# Mutating a minibinder against a DM13 domain

The target is a DM13 domain-containing protein from Cyanophyceae.

Target sequence: MKQVIWLLSALTIAMSPTLVKAEDILRGGQLIETGSFIGQGGHTVSGEFQIIKKGEIHYLVLQDNFKFDGAPDPKIGFSLNDEFSEDTLFSGLNLDQGKQIYRLPFDFNPDKYNEVTLWCDKFNADLAEAKY

Starting binder: NFDEKDMKWVVKQFKNILKKKKDKKAKKKDLINFFKILINFFKQADKKEKEKVLKKMLKELKKV

The predicted pose of the binder on its target:
């Protein structure tokens, strides 16, 4: 019974033909966290993120389905229980839509937070949150 | 200093609150968040920028 279950799991992995070349630079990384964005303050934001660990570095991946309706000076950071930490801001948002990969600080610890936050730095406003 | 896009965005945040109030979905946190945005704008804006945003906000308020 146990060996049959193990073989079925292995077979499922082998039958996954969806590998895409050049944009899989994090292939083989370990998925740490995932979630979906919800807009704040009347913003329309959707799509998914992943936090992936490859080697000793964590990366934040905004997936192909990411979409953001825009704001001044949007930046990315983290929150714990809806409390945003300004010192977590690590990058501006490069694109309002589509797949994006960000290298997180070397000392980043995903367990210190439970939300990815889009932040309007110019006006100190919450734009979107994705809980994990 | 702020460009026209920035000022339009601030006014748009006020319009969103007015719409939520009309739809009976406005929460105290929404108003608090807008006042935080407005305070930050006023700390950095010059007199002309302040007057432009306030006039546009008043115009939107008169529509409801």
């Amino acid at each position: 019974m146990k060996q049959v279950i193990w073989l079925l799991s292995a077979l499922t992995i082998a039958m996954s033909p969806t590998l895409v070349k050049a944009e899989d630079i994090l292939r083989g990384g370990q998925l740490i966290e995932t979630g979906s964005f919800i807009g704040q303050g009347g913003h329309t934001v959707s799509g998914e993120f992943q936090i992936i660990k490859k080697g000793e570095i964590h990366y934040l991946v905004l997936q192909d389905n990411f979409k953001f309706d825009g704001a001044p000076d949007p930046k990315i950071g983290f929150s714990l229980n809806d409390e945003f930490s300004e010192d977590t801001l690590f990058s501006g948002l490069n694109l309002d839509q589509g797949k994006q990969i960000y290298r997180l600080p070397f000392d980043f610890n995903p367990d210190k937070y439970n939300e990815v936050t889009l932040w309007c730095d110019k006006f100190n406003a919450d734009l979107a949150e994705a809980k994990y | 200093n702020f460009d026209e896009k920035d000022m339009k965005w601030v006014v748009k945040q006020f319009k969103n609150i007015l719409k939520k109030k009309k739809d009976k979905k406005a929460k105290k946190k929404d108003l608090i968040n807008f006042f935080k945005i407005l305070i930050n704008f006023f700390k950095q804006a010059d007199k002309k920028e302040k007057e432009k945003v306030l006039k546009k906000m008043l115009k939107e308020l008169k529509k409801v």

Every structure and binding outcome described here comes from computational prediction, and none has been measured.

## The contacts around the target's F123

What does I37V do? In the binder's second helix, I37 rests against the target's F123 and A125.

Prediction: binding is about the same, so the starting design remains the running best. Valine keeps F123 but loses A125, a contact that seems to matter little here.

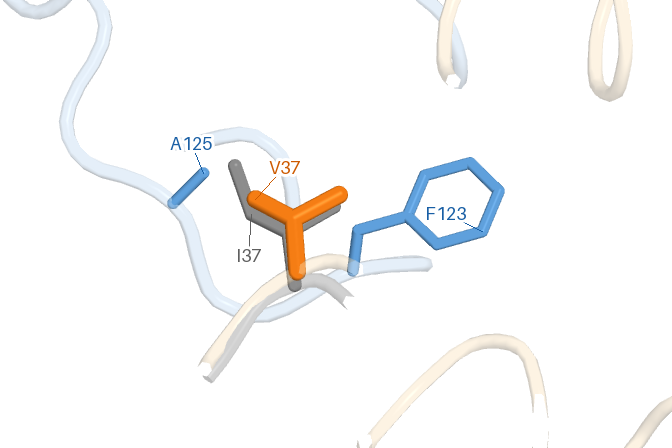
I37V beside the target's F123 and A125, with the old side chain in gray, the new one in orange and target residues in blue. Only one of the repeated predictions is pictured each time, with dashes for its possible hydrogen bonds; the discussion ignores those that don't recur across predictions.

How about K36N, next door? The binder's K36 has no lasting contact with the target.

Prediction: affinity is essentially unchanged, and the mutation is not kept. Asparagine only grazes the target's F123, so little is gained or lost.

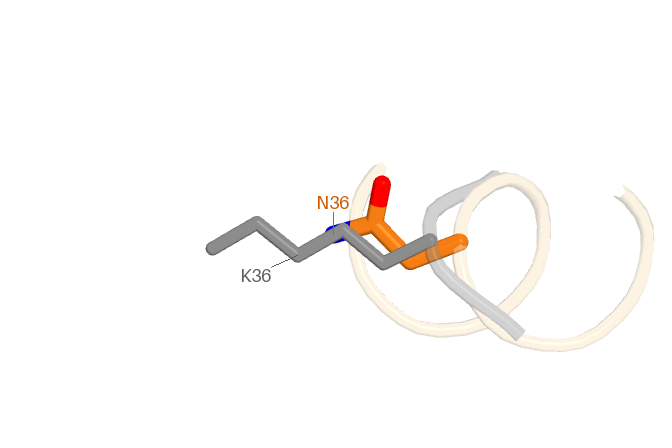
K36N, with no target residue near enough to be drawn.

Does F2Y make a difference? F2, in the binder's opening loop, leans on the target's K122 and F123.

Prediction: binding holds level, and F2 stays. Tyrosine touches the same residues, and its hydroxyl finds no hydrogen-bond partner on the target.

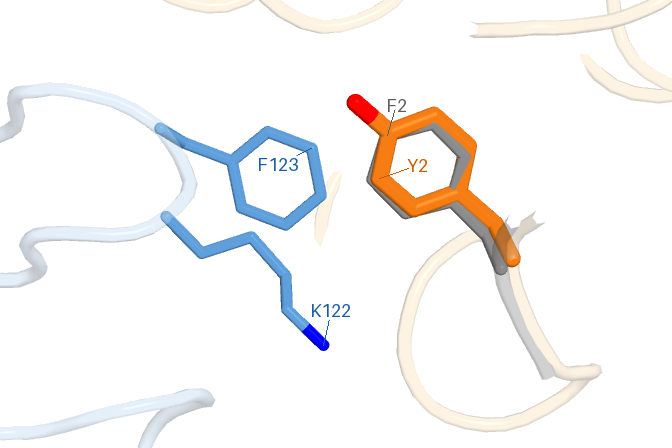
F2Y with the target's K122 and F123.

## The first helix and the target's loops

What happens with W9F? The binder's W9 sits among the target's H43, A71, P72, C120 and F123.

Prediction: affinity is higher, and this mutant becomes the running best. Phenylalanine keeps those neighbors and adds the target's A125 and L127. The binder's K5 and K12 also gain hydrogen bonds to the target backbone at A71 and G42, respectively. The smaller ring probably settles more fully into this largely nonpolar pocket.

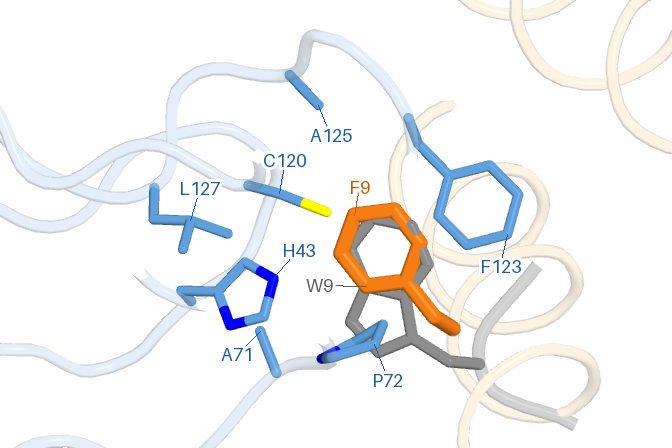
W9F among the target's H43, A71, P72, C120, F123, A125 and L127.

What about N16L? Farther along the first helix, N16 lies against the target's G41 and G42.

Prediction: binding is weaker, so N16 stays. The mutant cannot be placed reliably on the target. Glycines expose their polar backbone, which may suit an amide better than a greasy side chain.

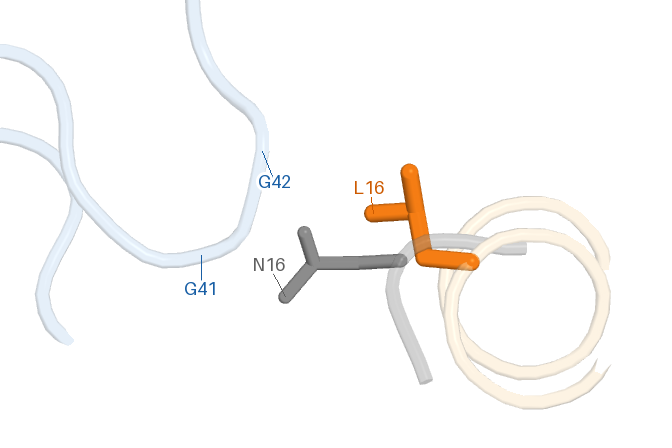
N16L next to the target's G41 and G42.

How does F9Y+N16I fare? The binder's F9 fills the pocket, while N16 meets the target's glycine pair.

Prediction: the pair impairs binding and is dropped. Tyrosine hydrogen-bonds to the target's H43 but loses C120, A125 and L127, and isoleucine touches only G42. The backbone bonds from the binder's K5 and K12 disappear too. Either mutation could be responsible.

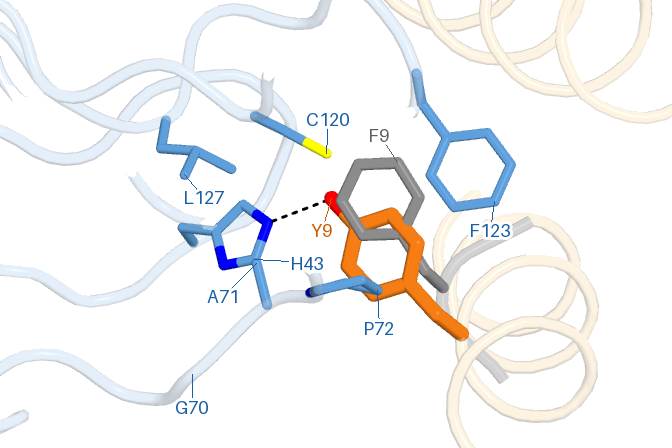
F9Y with target residues including H43, P72, C120, F123 and L127.

## Both helices along the rim of the pocket

What comes of Q13N+K20M+N40S? The binder's Q13 hydrogen-bonds to the backbone of the target's G41, K20 makes no consistent contact, and N40 brushes the target's K122 and F123.

Prediction: binding is much stronger, making this the new running best. N13 hydrogen-bonds to the target's H43, M20 covers G41 and G42, and S40 bonds to the backbone of F123. The binder's N16 and K29 gain hydrogen bonds to the target's G41 backbone and Q40, respectively, though K5 lets go of A71. Shorter polar side chains may let the helices sit closer, but no single mutation can take the credit.

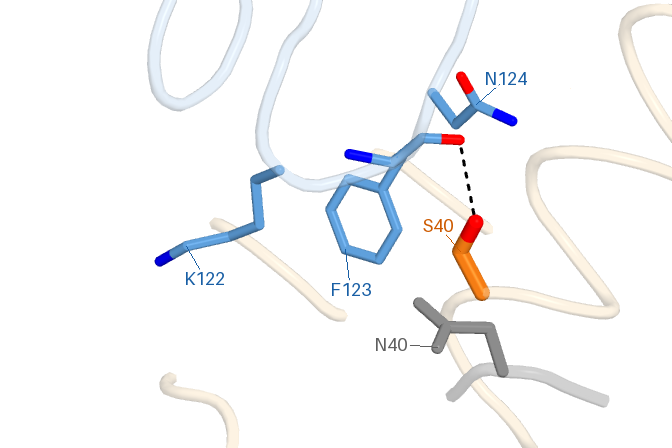
N40S near the target's K122, F123 and N124.

And K36R? The binder's K36 now skims the target's F123 and N124.

Prediction: affinity is higher, and R36 is carried forward. Arginine lies against the target's N124 and hydrogen-bonds to its backbone, while the binder's S40 also gains a bond to N124. Arginine's reach and broad hydrogen-bonding tip plausibly provide a grip that lysine and asparagine did not.

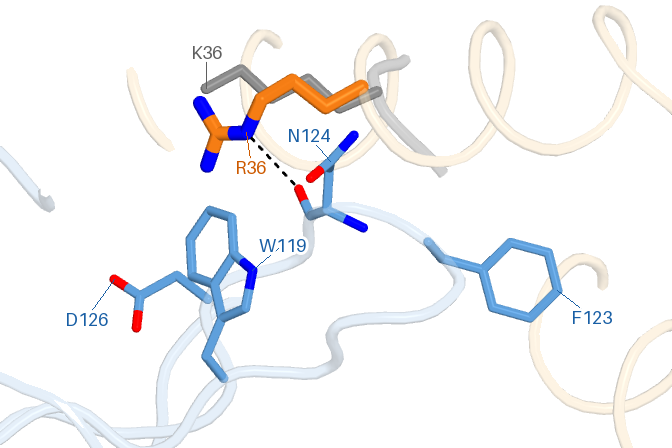
K36R with the target's W119, F123, N124 and D126.

What does V10T change? V10, on the binder's first helix, presses against the target's F123.

Prediction: binding is weaker, so valine stays. Threonine hardly reaches F123, and new hydrogen bonds from the binder's N1 and Q44 to the target's K122 do not compensate. Swapping a methyl for a hydroxyl likely spoils a hydrophobic contact with the ring.

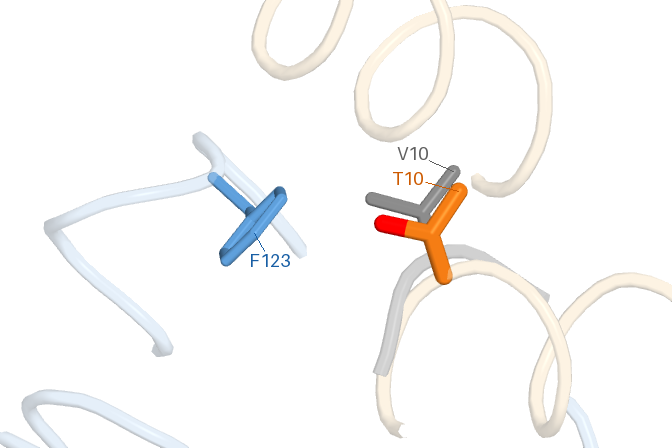
V10T beside the target's F123.

What is the effect of K5Y+D6F+S40P? The binder's K5 grazes the target's P72. D6 forms a salt bridge with the target's K122 and touches F123, while S40 hydrogen-bonds to F123 and N124.

Prediction: affinity is far lower, and the mutant is discarded. No dependable binding arrangement emerges. Losing the salt bridge, losing serine's hydroxyl and putting proline in a helix are all plausible causes.

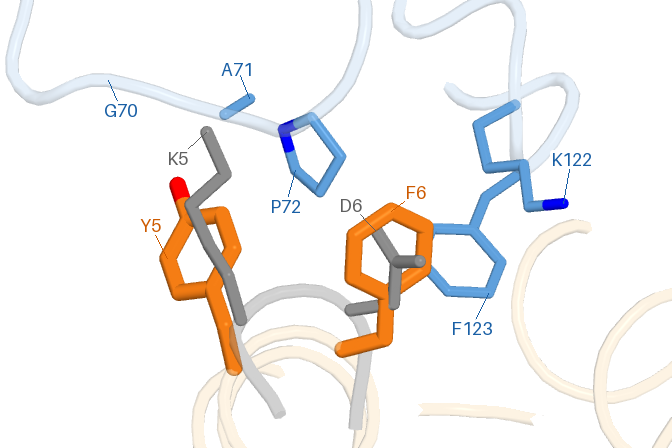
D6F and K5Y near the target's G70, A71, P72, K122 and F123.

Where does K12Y+N16M+R36A lead? The binder's K12 now has a salt bridge with the target's D69, while N16 and R36 bond to the target backbone at G41 and N124.

Prediction: this combination impairs binding and is not kept. Y12 reaches the target's H43 and bonds to the G42 backbone, M16 touches G42, and A36 makes only glancing contact. The original polar links are gone, which probably outweighs tyrosine's gains.

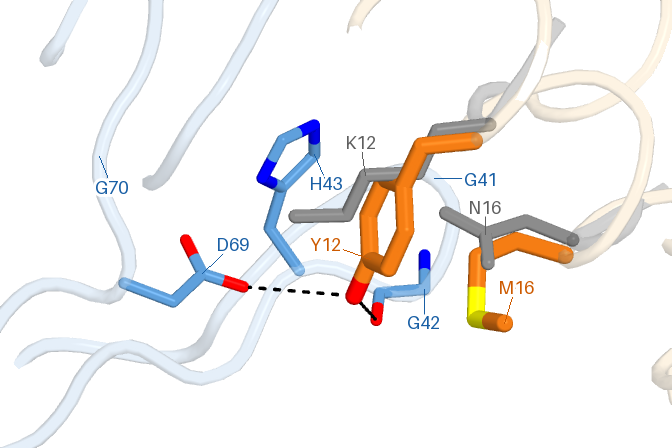
K12Y and N16M with the target's G41, G42, H43, D69 and G70.

## The pocket and the flanks of F123

What happens with F2M+F41M? Both binder phenylalanines touch the target's F123, and F2 also meets K122.

Prediction: binding is stronger, and this mutant takes over as the running best. M2 keeps only F123, which M41 merely brushes. However, the binder's F9 regains a lapsed contact with the target's A125, and Q44 bonds to the backbone of K122. Flexible methionines may relieve crowding around F123, though their individual roles are unresolved.

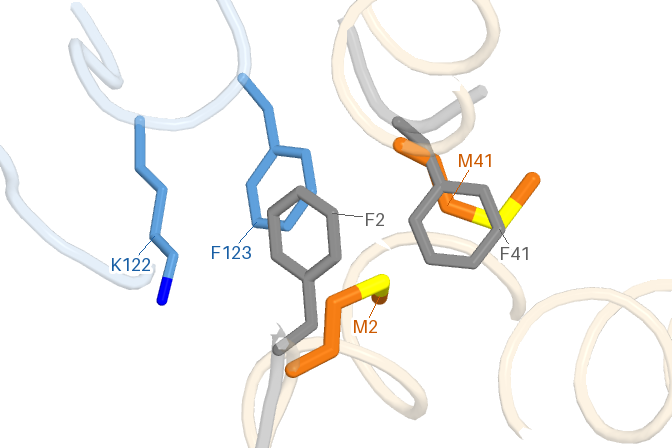
F2M and F41M with the target's K122 and F123.

What does F9Y do on its own? The binder's F9 spans the target pocket from H43 and P72 to A125 and L127.

Prediction: affinity is much lower, and F9 stays. Tyrosine again bonds to the target's H43 while losing C120, A125 and L127. The binder's K12 loses its salt bridge, and N13 its bond to H43. The hydroxyl apparently keeps the ring from seating deeply.

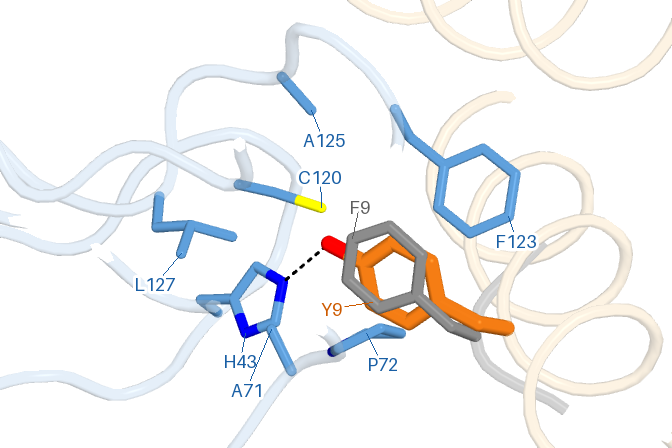
F9Y among the target's H43, A71, P72, C120, F123, A125 and L127.

How about K29E+R36Q+I37M? On the binder's second helix, K29 bonds to the target's Q40, R36 holds N124, and I37 contacts F123 and A125.

Prediction: binding is far weaker, leaving the running best unchanged. M37 keeps isoleucine's partners, but E29 loses Q40 and Q36 only skims N124. The binder's F9 also slips off the target's A125 and L127. The lost hydrogen bonds may matter, as may removing positive charge near the target's acidic D126.

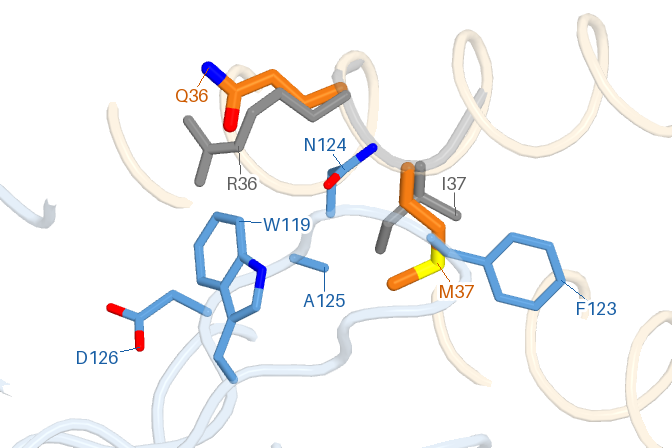
R36Q and I37M with the target's W119, F123, N124, A125 and D126.

What about F9I? The binder's F9 ring is surrounded by target residues including P72, C120, F123 and L127.

Prediction: the swap severely impairs binding and is dropped. The modelling finds no trustworthy placement for this mutant. Isoleucine is hydrophobic too, so the pocket seems to need the size and flat shape of a ring.

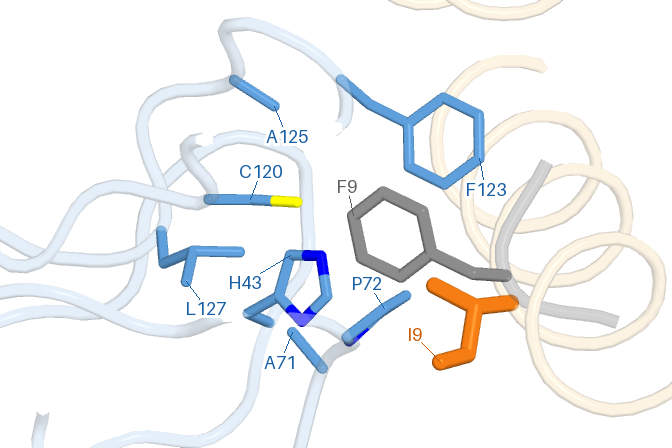
F9I laid onto the earlier design's pose, with target residues including H43, P72, F123 and L127.

## The start of the first helix

What comes of K5I+D6I+K29Y? The binder's K5 lightly touches the target's A71 and P72, D6 pairs with K122, and K29 bonds to Q40.

Prediction: affinity falls steeply, so none of these is kept. How the mutant would sit is uncertain. The new side chains are all uncharged and cannot preserve the salt bridge, but the cause is not isolated.

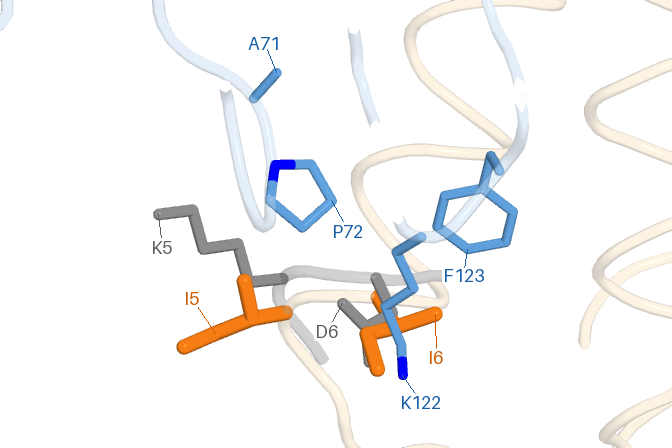
D6I and K5I near the target's A71, P72, K122 and F123.

How does D6E+F9L fare? The binder's D6 holds the target's K122, and F9 occupies the pocket.

Prediction: binding is much weaker, and the pair is set aside. Again, no reliable complex emerges. Glutamate retains the charge but is longer, and leucine lacks a ring. The F9I result makes leucine a suspect without clearing glutamate.

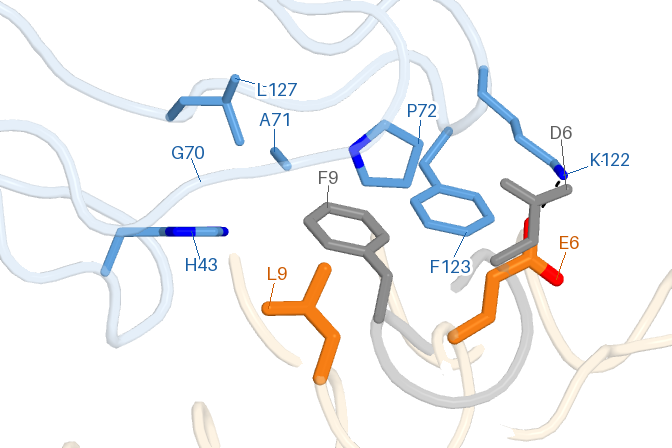
F9L and D6E with target residues including H43, P72, K122, F123 and L127.

What does D6F do alone? The binder's D6 lies against the target's F123 and forms the salt bridge with K122.

Prediction: affinity is far lower, so aspartate stays. Phenylalanine touches the target's P72, K122 and F123 but cannot pair charges. The binder's M2 also loses F123, and F9 loses A125. Added bulk seems a poor substitute for the salt bridge and may displace its neighbors.

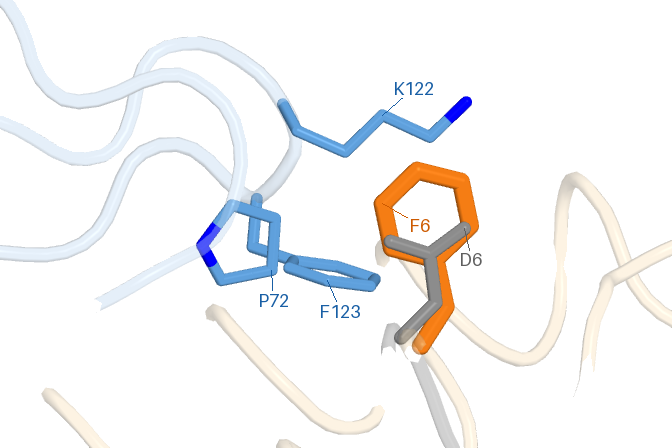
D6F beside the target's P72, K122 and F123.

And K5R+F9Y? The binder's K5 just reaches the target's A71 and P72, beside the pocket holding F9.

Prediction: binding is weaker, and the mutant is not kept. R5 finds no stable partner, while Y9 again bonds to the target's H43 and loses C120, A125 and L127. This repeats the pattern of F9Y alone, pointing to tyrosine as the likely cause.

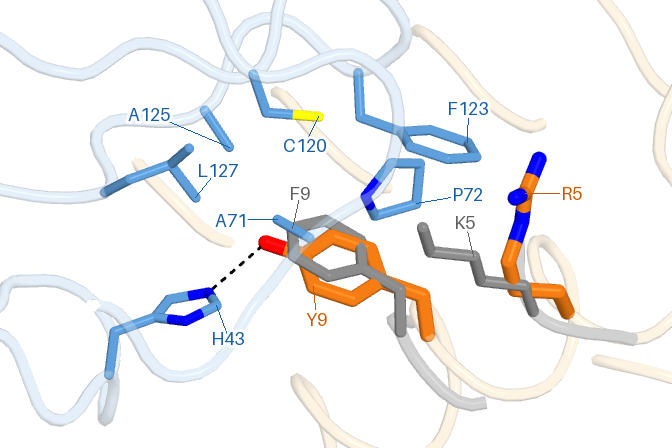
F9Y and K5R with target residues including H43, A71, P72, F123 and L127.

## What this target wants

The best design overall carries F2M+W9F+Q13N+K20M+K36R+N40S+F41M. Its predicted binding is far stronger than the starting design's, and its interface is modelled with confidence.

Final binder: NMDEKDMKFVVKNFKNILKMKKDKKAKKKDLINFFRILISMFKQADKKEKEKVLKKMLKELKKV

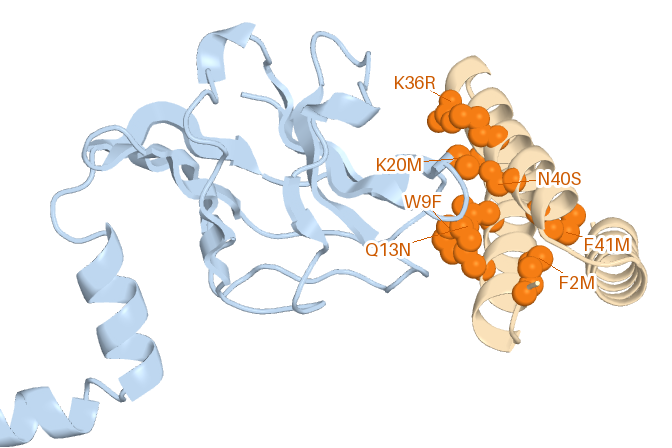
The final complex, with the target in pale blue, the binder in pale orange and side chains that differ from the start as orange spheres.

The predictions favor phenylalanine at binder position 9, in the pocket lined by the target's H43, A71, P72, C120, F123, A125 and L127. Around the target's F123, they favor nonpolar side chains of moderate size: V10, isoleucine or valine at 37, and methionines at 2 and 41, tested only together.

At the rim, they favor well-placed polar groups. The clearest cases are the binder's D6, pairing with the target's K122, R36, reaching the N124 backbone, and N16, against the glycine loop. The binder's K12, N13, K29 and S40 engage the target's D69, H43, Q40 and F123 backbone, respectively, and M20 covers G41, though these were changed only in combinations.

The predictions argue against tyrosine or an aliphatic side chain at position 9, a hydroxyl at 10, and hydrophobic replacements for D6 or N16.